# Substitutions in an antibody Fv against a phage integrase domain

The binder covered a largely helical surface, mixing charged and hydrophobic side chains, on a phage integrase central domain-containing protein from Pseudomonadota. All structures and outcomes here were predicted by computer, and none was measured in a laboratory.

Target sequence: MRLQEQNKPKIPTLEASARLVYESLLPGWKNPKHGKQWITTLEQYAFPTIGAISIDTITPAHIASVLQPIWLTIPETASRVKQRLHAVMA

Starting Fv: VH: EVQLVQSGAEVKKPGASVKVSCKASGYNFAIWRIHWVRQAPGQGLEWIGGILPADGDTVYRRKFQGRVTMTADTSTSTVYMELSSLRSEDTAVYYCARSDSARGIYVWGQGTLVTVSS VL: DVQVTQSPSSLSASVGDRVTITCRSSQSIQRLAGRNPLSWYLHKPGKAPQLLIYEASNRASGVPDRFSGSGSGTDFTLTISSLQPEDFATYYCMQDYDDPYTFGQGTKVEIK

Binder residues carry H: (heavy chain) or L: (light chain), target residues have no prefix, and numbering is sequential along each chain.

Initially, H:Ile31 and H:Trp32 lay along the stretch from Glu15 to Glu23, and H:Arg33 formed a salt bridge with Glu43. L:Arg31 and L:Arg35 hydrogen-bonded to the backbone around Pro48. Each candidate was compared with the parent sequence, the best design up to that point.

## 1. H:A54M

H:Ala54, in CDR-H2, rested against Tyr22. With methionine there, the candidate came out ahead in the prediction and became the parent sequence. H:Met54 reached Arg19, Glu23 and Leu26 as well as Tyr22. Its flexible, nonpolar chain probably covered the helix more fully, outweighing losses such as the hydrogen bond from H:Asn28 to Glu23.

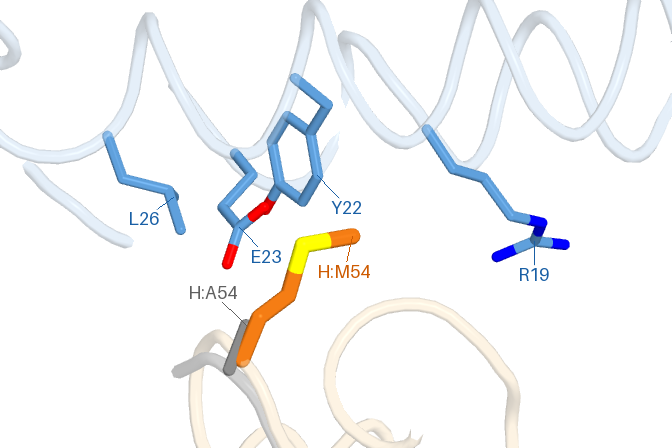
H:A54M, with the old side chain (gray) overlaid on the new (orange), beside target Arg19, Tyr22, Glu23 and Leu26 (blue). In every panel, a dashed line is a polar contact in that particular model; the text goes by what most predictions agree on, which may be fewer bonds.

## 2. H:D55E

H:Asp55 hydrogen-bonded to Tyr22 and lay against it and Leu26. Lengthening it to glutamate gave a far poorer predicted binder. The hydrogen bond survived and Lys36 replaced Leu26 as a contact, a modest change that did not explain so large a loss.

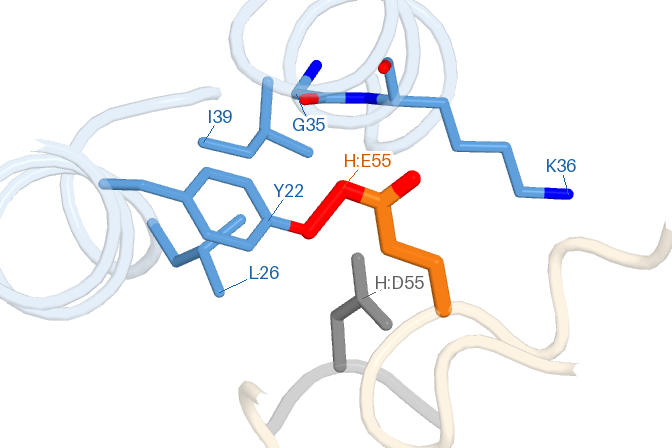
H:D55E beside target Tyr22, Leu26 and Lys36.

## 3. H:M54E and L:D96S

These substitutions replaced H:Met54, which spanned Arg19 to Leu26, and L:Asp96 in CDR-L3, which had no consistent target contact. The candidate came out far behind in the prediction and could not be placed reliably. Charge at a packing position was a plausible cause, but this pair did not separate the two effects.

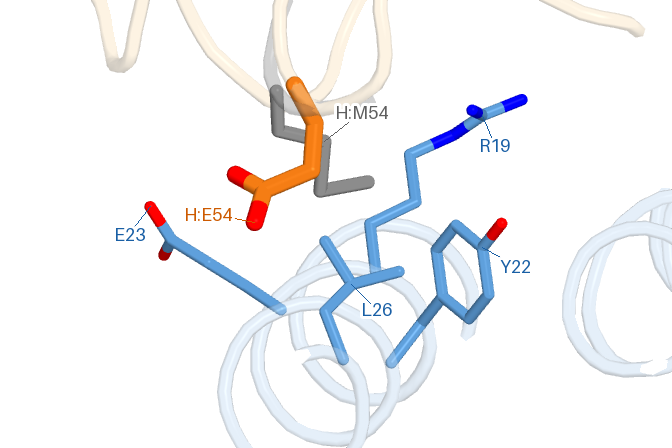
H:M54E overlaid on the parent pose, near target Arg19, Tyr22, Glu23 and Leu26.

## 4. H:S101G and L:R35K

H:Ser101, in CDR-H3, hydrogen-bonded to Glu15 through both backbone and side chain and touched Phe47. L:Arg35 bonded to the Pro48 backbone and touched Thr49. Glycine and lysine together made a much poorer predicted binder, with no dependable pose. Either substitution could have weakened a polar anchor.

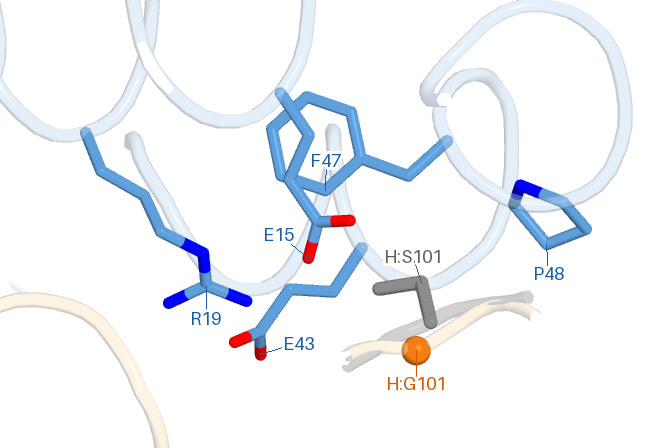
H:S101G overlaid on the parent pose, near target Glu15, Phe47 and Pro48.

## 5. H:S101L

Leucine alone replaced H:Ser101 beside Glu15 and Phe47. The prediction put this candidate far behind and left its position uncertain. Leucine has no hydroxyl, so this parent may have depended on the serine's side-chain hydrogen bond.

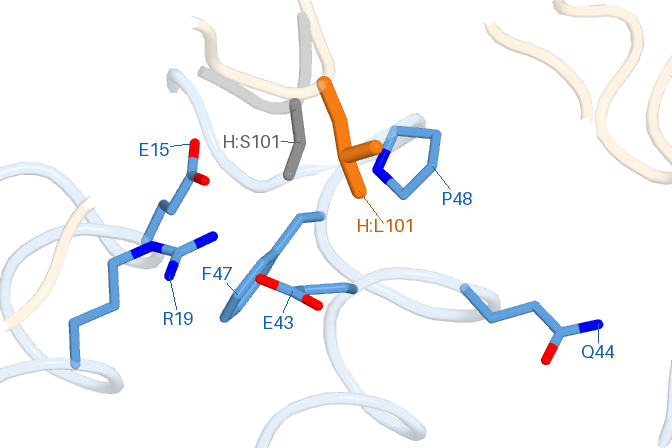
H:S101L overlaid on the parent pose, near target Glu15, Glu43 and Phe47.

## 6. H:D55M

Methionine took the place of H:Asp55, the hydrogen-bond partner of Tyr22. The result was a poorer predicted binder. H:Met55 left Tyr22, lay against Leu26, Gly35 and Lys36, and made a backbone hydrogen bond to Lys36. Glutamate had kept the Tyr22 bond and fared worse, so aspartate's particular fit probably mattered more than that bond alone.

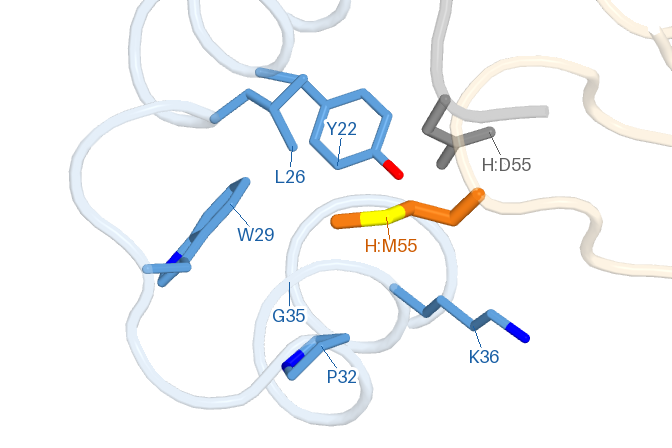
H:D55M among target Tyr22, Leu26, Gly35 and Lys36.

## 7. H:M54R and H:D100N

Arginine replaced the helix-packing H:Met54, while asparagine neutralized H:Asp100, which sat near the like-charged Glu15. This candidate fell far behind in the prediction, without a trustworthy pose. Arginine near Arg19 may have introduced a new repulsion, although neither substitution was tested alone.

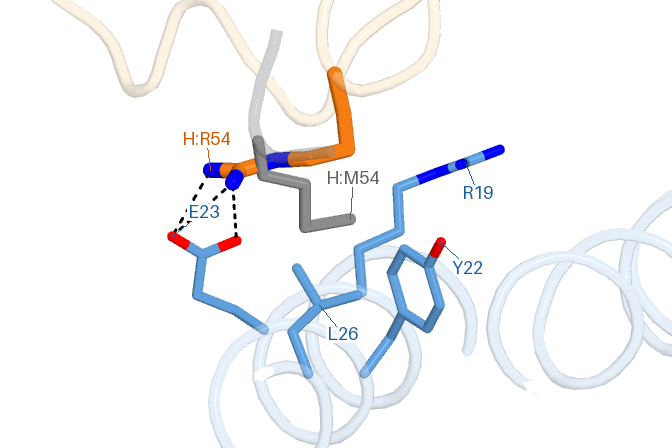
H:M54R beside target Arg19, Tyr22, Glu23 and Leu26.

## 8. H:M54E

This time the only substitution was glutamate for H:Met54, which touched Arg19, Tyr22, Glu23 and Leu26. It produced a far poorer predicted binder with no settled placement, so it was enough to account for candidate 3. A carboxylate probably suited neither the nonpolar Leu26 nor the acidic Glu23.

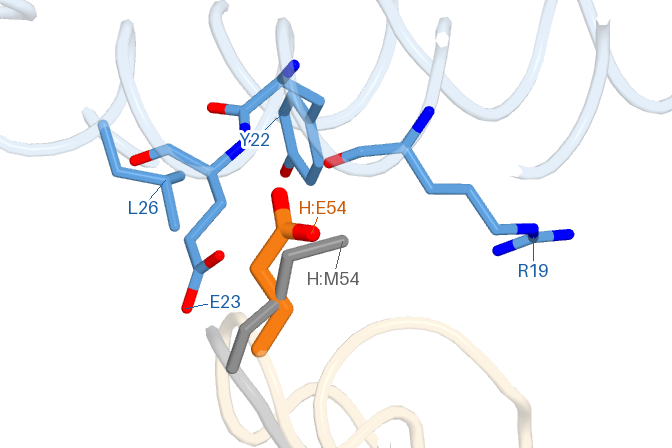
H:M54E overlaid on the parent pose, beside target Tyr22, Glu23 and Leu26.

## 9. H:N28S and H:S101F

H:Asn28, in CDR-H1, only grazed Leu20, whereas H:Ser101 was hydrogen-bonded to Glu15. With serine and phenylalanine in their places, the candidate came out far behind in the prediction. No reliable complex emerged. Losing the H:Ser101 hydroxyl was again a possible cause, though H:N28S could have contributed.

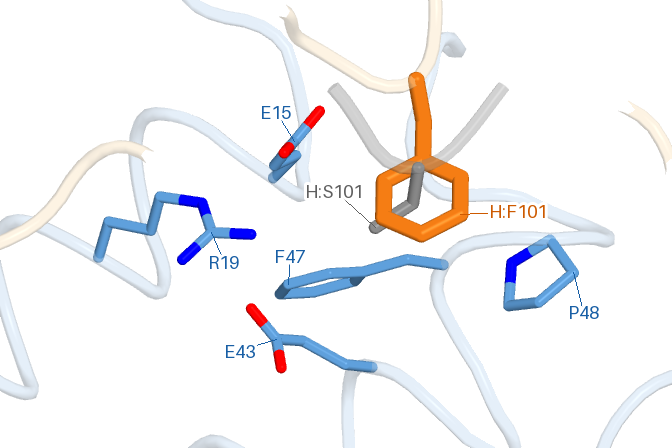
H:S101F near target Glu15, Phe47 and Pro48.

## 10. H:D55E and H:S101H

This pair altered H:Asp55, bonded to Tyr22, and H:Ser101, bonded to Glu15. It was a much poorer predicted binder. The new residues kept those hydrogen bonds, but the pose shifted, separating H:Ile31 from Leu20 and H:Met54 from Glu23. Because H:D55E had been costly alone, histidine's share remained unclear.

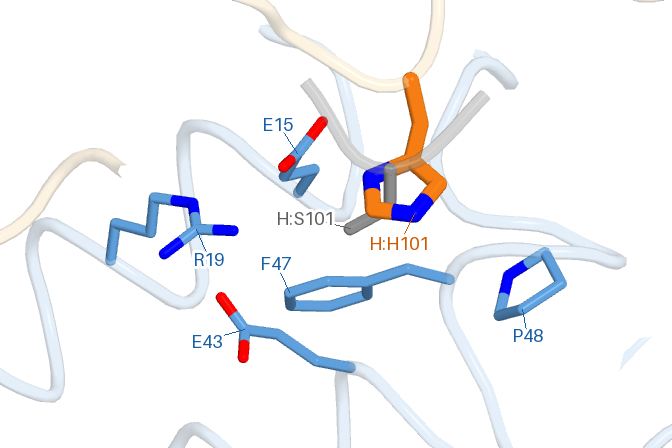
H:S101H near target Glu15, Arg19 and Phe47.

## 11. H:S101Y

Tyrosine replaced H:Ser101 at its contact with Glu15 and Phe47. In the prediction, the candidate finished far behind and had no well-defined pose. Tyrosine carries its hydroxyl at the far end of a ring, where it probably could not stand in for serine's.

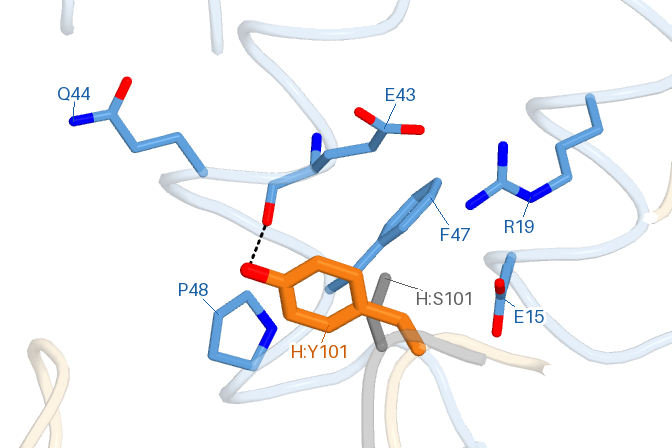
H:S101Y near target Glu15, Gln44 and Phe47.

## 12. H:M54L and L:Y101E

Leucine replaced H:Met54 against the Tyr22 helix, and glutamate replaced L:Tyr101, a CDR-L3 residue without a steady target partner. A far poorer predicted binder resulted, and its placement was unresolved. Branched leucine might have fitted badly, or the new charge might have disturbed neighboring loops.

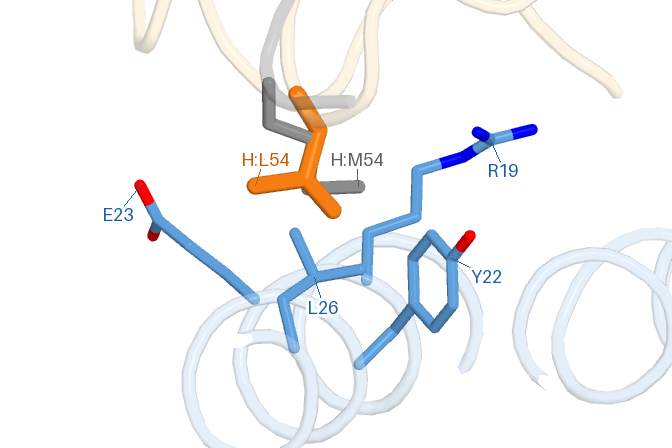
H:M54L overlaid on the parent pose, near target Arg19, Tyr22 and Leu26.

## 13. H:S101F and L:A33W

Phenylalanine replaced H:Ser101 beside Glu15 and Phe47, and tryptophan replaced L:Ala33, which only brushed Thr49 and Pro69 from CDR-L1. The candidate was a better predicted binder, and both substitutions joined H:A54M in the parent sequence.

H:Phe101 kept the backbone hydrogen bond to Glu15 and lay against Glu15, Phe47 and Pro48. L:Trp33 reached a new patch formed by Ala61, His62 and Ser65, hydrogen-bonding to Ser65. This added anchor may have made the H:Ser101 hydroxyl dispensable.

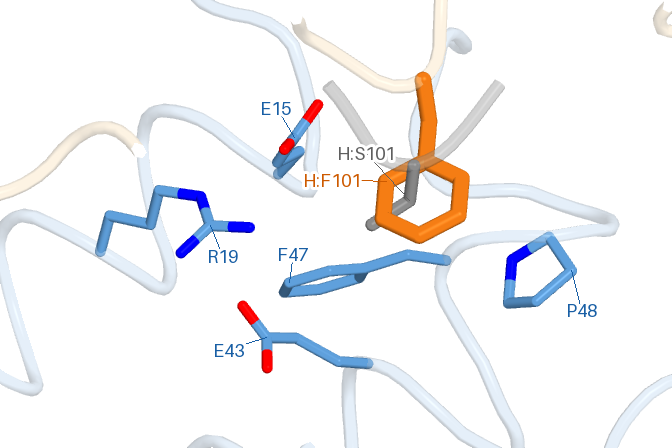
H:S101F beside target Glu15, Phe47 and Pro48.

## 14. H:F101L

H:Phe101, lying against Glu15, Phe47 and Pro48, was changed to leucine. The candidate came out behind in the prediction. Leucine kept the Glu15 and Phe47 contacts but exchanged Pro48 for Gly51, suggesting that a flat ring fitted better. Unlike candidate 5, which differed only in lacking L:Trp33, it held a defined pose.

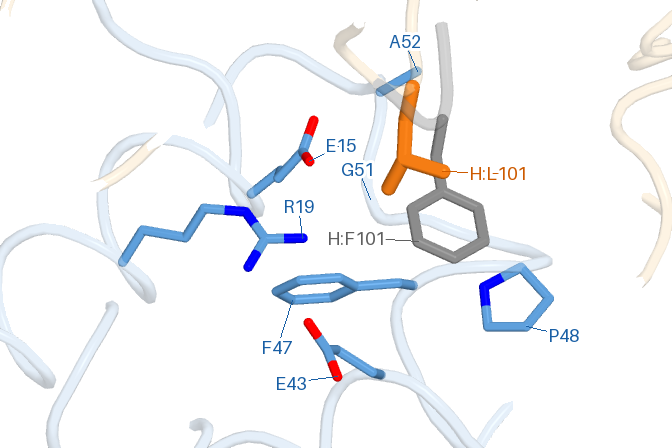
H:F101L among target Glu15, Phe47, Pro48 and Gly51.

## 15. L:W33A

L:Trp33, which covered Ala61, His62 and Ser65, was returned to alanine. The reversion was a far poorer predicted binder and could no longer be placed with confidence. H:Phe101 was therefore insufficient without the tryptophan, whose broad ring and hydrogen bond likely steadied the complex.

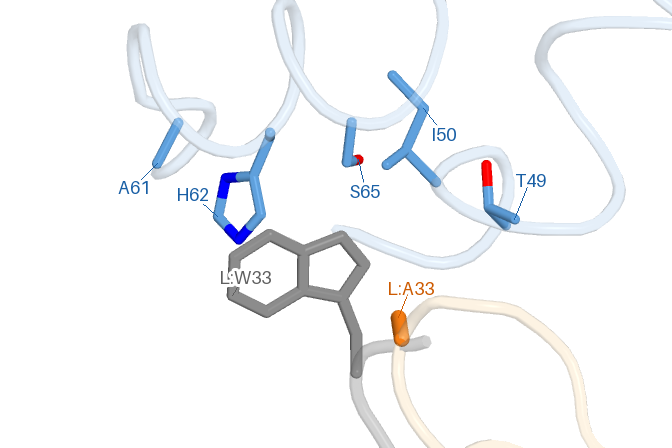
L:W33A overlaid on the parent pose, near target Ala61, His62 and Ser65.

## 16. H:I31H and H:D55Y

H:Ile31 lay across Arg19, Leu20 and Glu23, while H:Asp55 now engaged Tyr22 and Lys36. Histidine and tyrosine at these positions left the candidate far behind in the prediction, with an uncertain pose. Either ring could have disrupted a close fit.

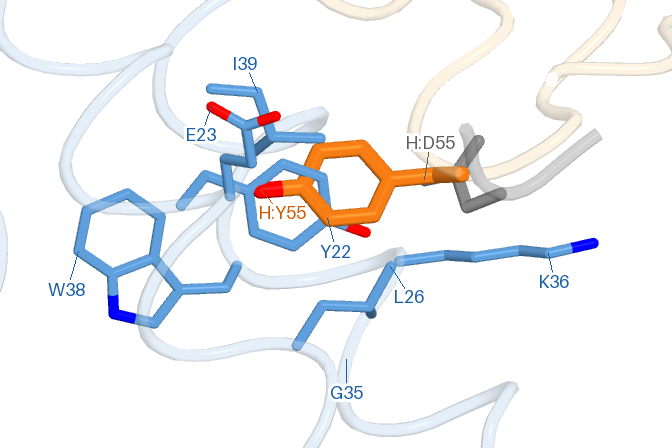
H:D55Y overlaid on the parent pose, near target Tyr22, Leu26 and Lys36.

## 17. H:L52I and L:R31D

Isoleucine replaced H:Leu52, which lightly touched Arg19, Tyr22 and Ile39, and aspartate replaced L:Arg31, which rested on Pro48. The pair made a much poorer predicted binder without a reliable pose. The short, acidic aspartate may have lost the Pro48 contact, but altered branching in CDR-H2 could not be excluded.

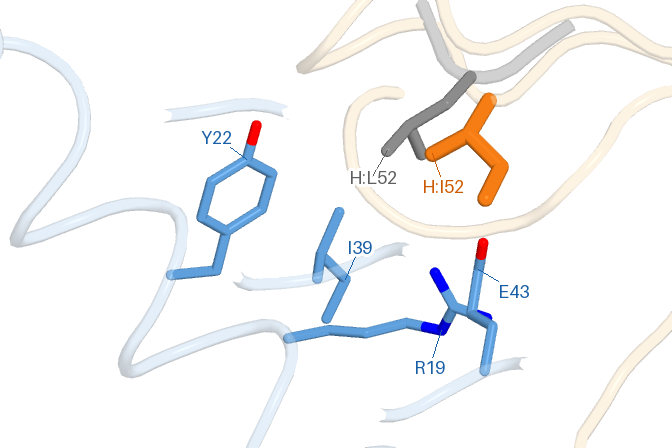
H:L52I overlaid on the parent pose, near target Arg19, Tyr22 and Ile39.

## The final design and what the target favored

Candidate 13 was the best overall. Carrying H:A54M, H:S101F and L:A33W, it was a far better predicted binder than the starting Fv, with a confidently modelled interface.

Final Fv: VH: EVQLVQSGAEVKKPGASVKVSCKASGYNFAIWRIHWVRQAPGQGLEWIGGILPMDGDTVYRRKFQGRVTMTADTSTSTVYMELSSLRSEDTAVYYCARSDFARGIYVWGQGTLVTVSS VL: DVQVTQSPSSLSASVGDRVTITCRSSQSIQRLWGRNPLSWYLHKPGKAPQLLIYEASNRASGVPDRFSGSGSGTDFTLTISSLQPEDFATYYCMQDYDDPYTFGQGTKVEIK

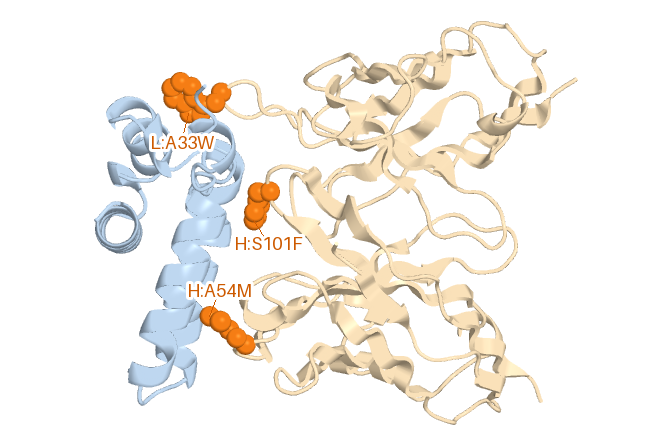
The final complex, with the target pale blue, the binder pale orange and the substituted side chains as orange spheres.

The predictions favored a flexible, nonpolar methionine at H:54 against Tyr22, Glu23 and Leu26, beside a short aspartate at H:55 bonded to Tyr22. They also favored tryptophan at L:33, covering Ala61, His62 and Ser65. With that anchor present, phenylalanine suited H:101 better than leucine. H:Ile31, H:Trp32, the H:Arg33 salt bridge and the CDR-L1 arginines near Pro48 also carried the modelled interface, although none was tested alone.

The predictions argued against glutamate at H:54, longer side chains at H:55, and replacing H:Ser101 without L:Trp33 in place. A side chain's value depended on the rest of the interface, so H:101 and L:33 were best judged together.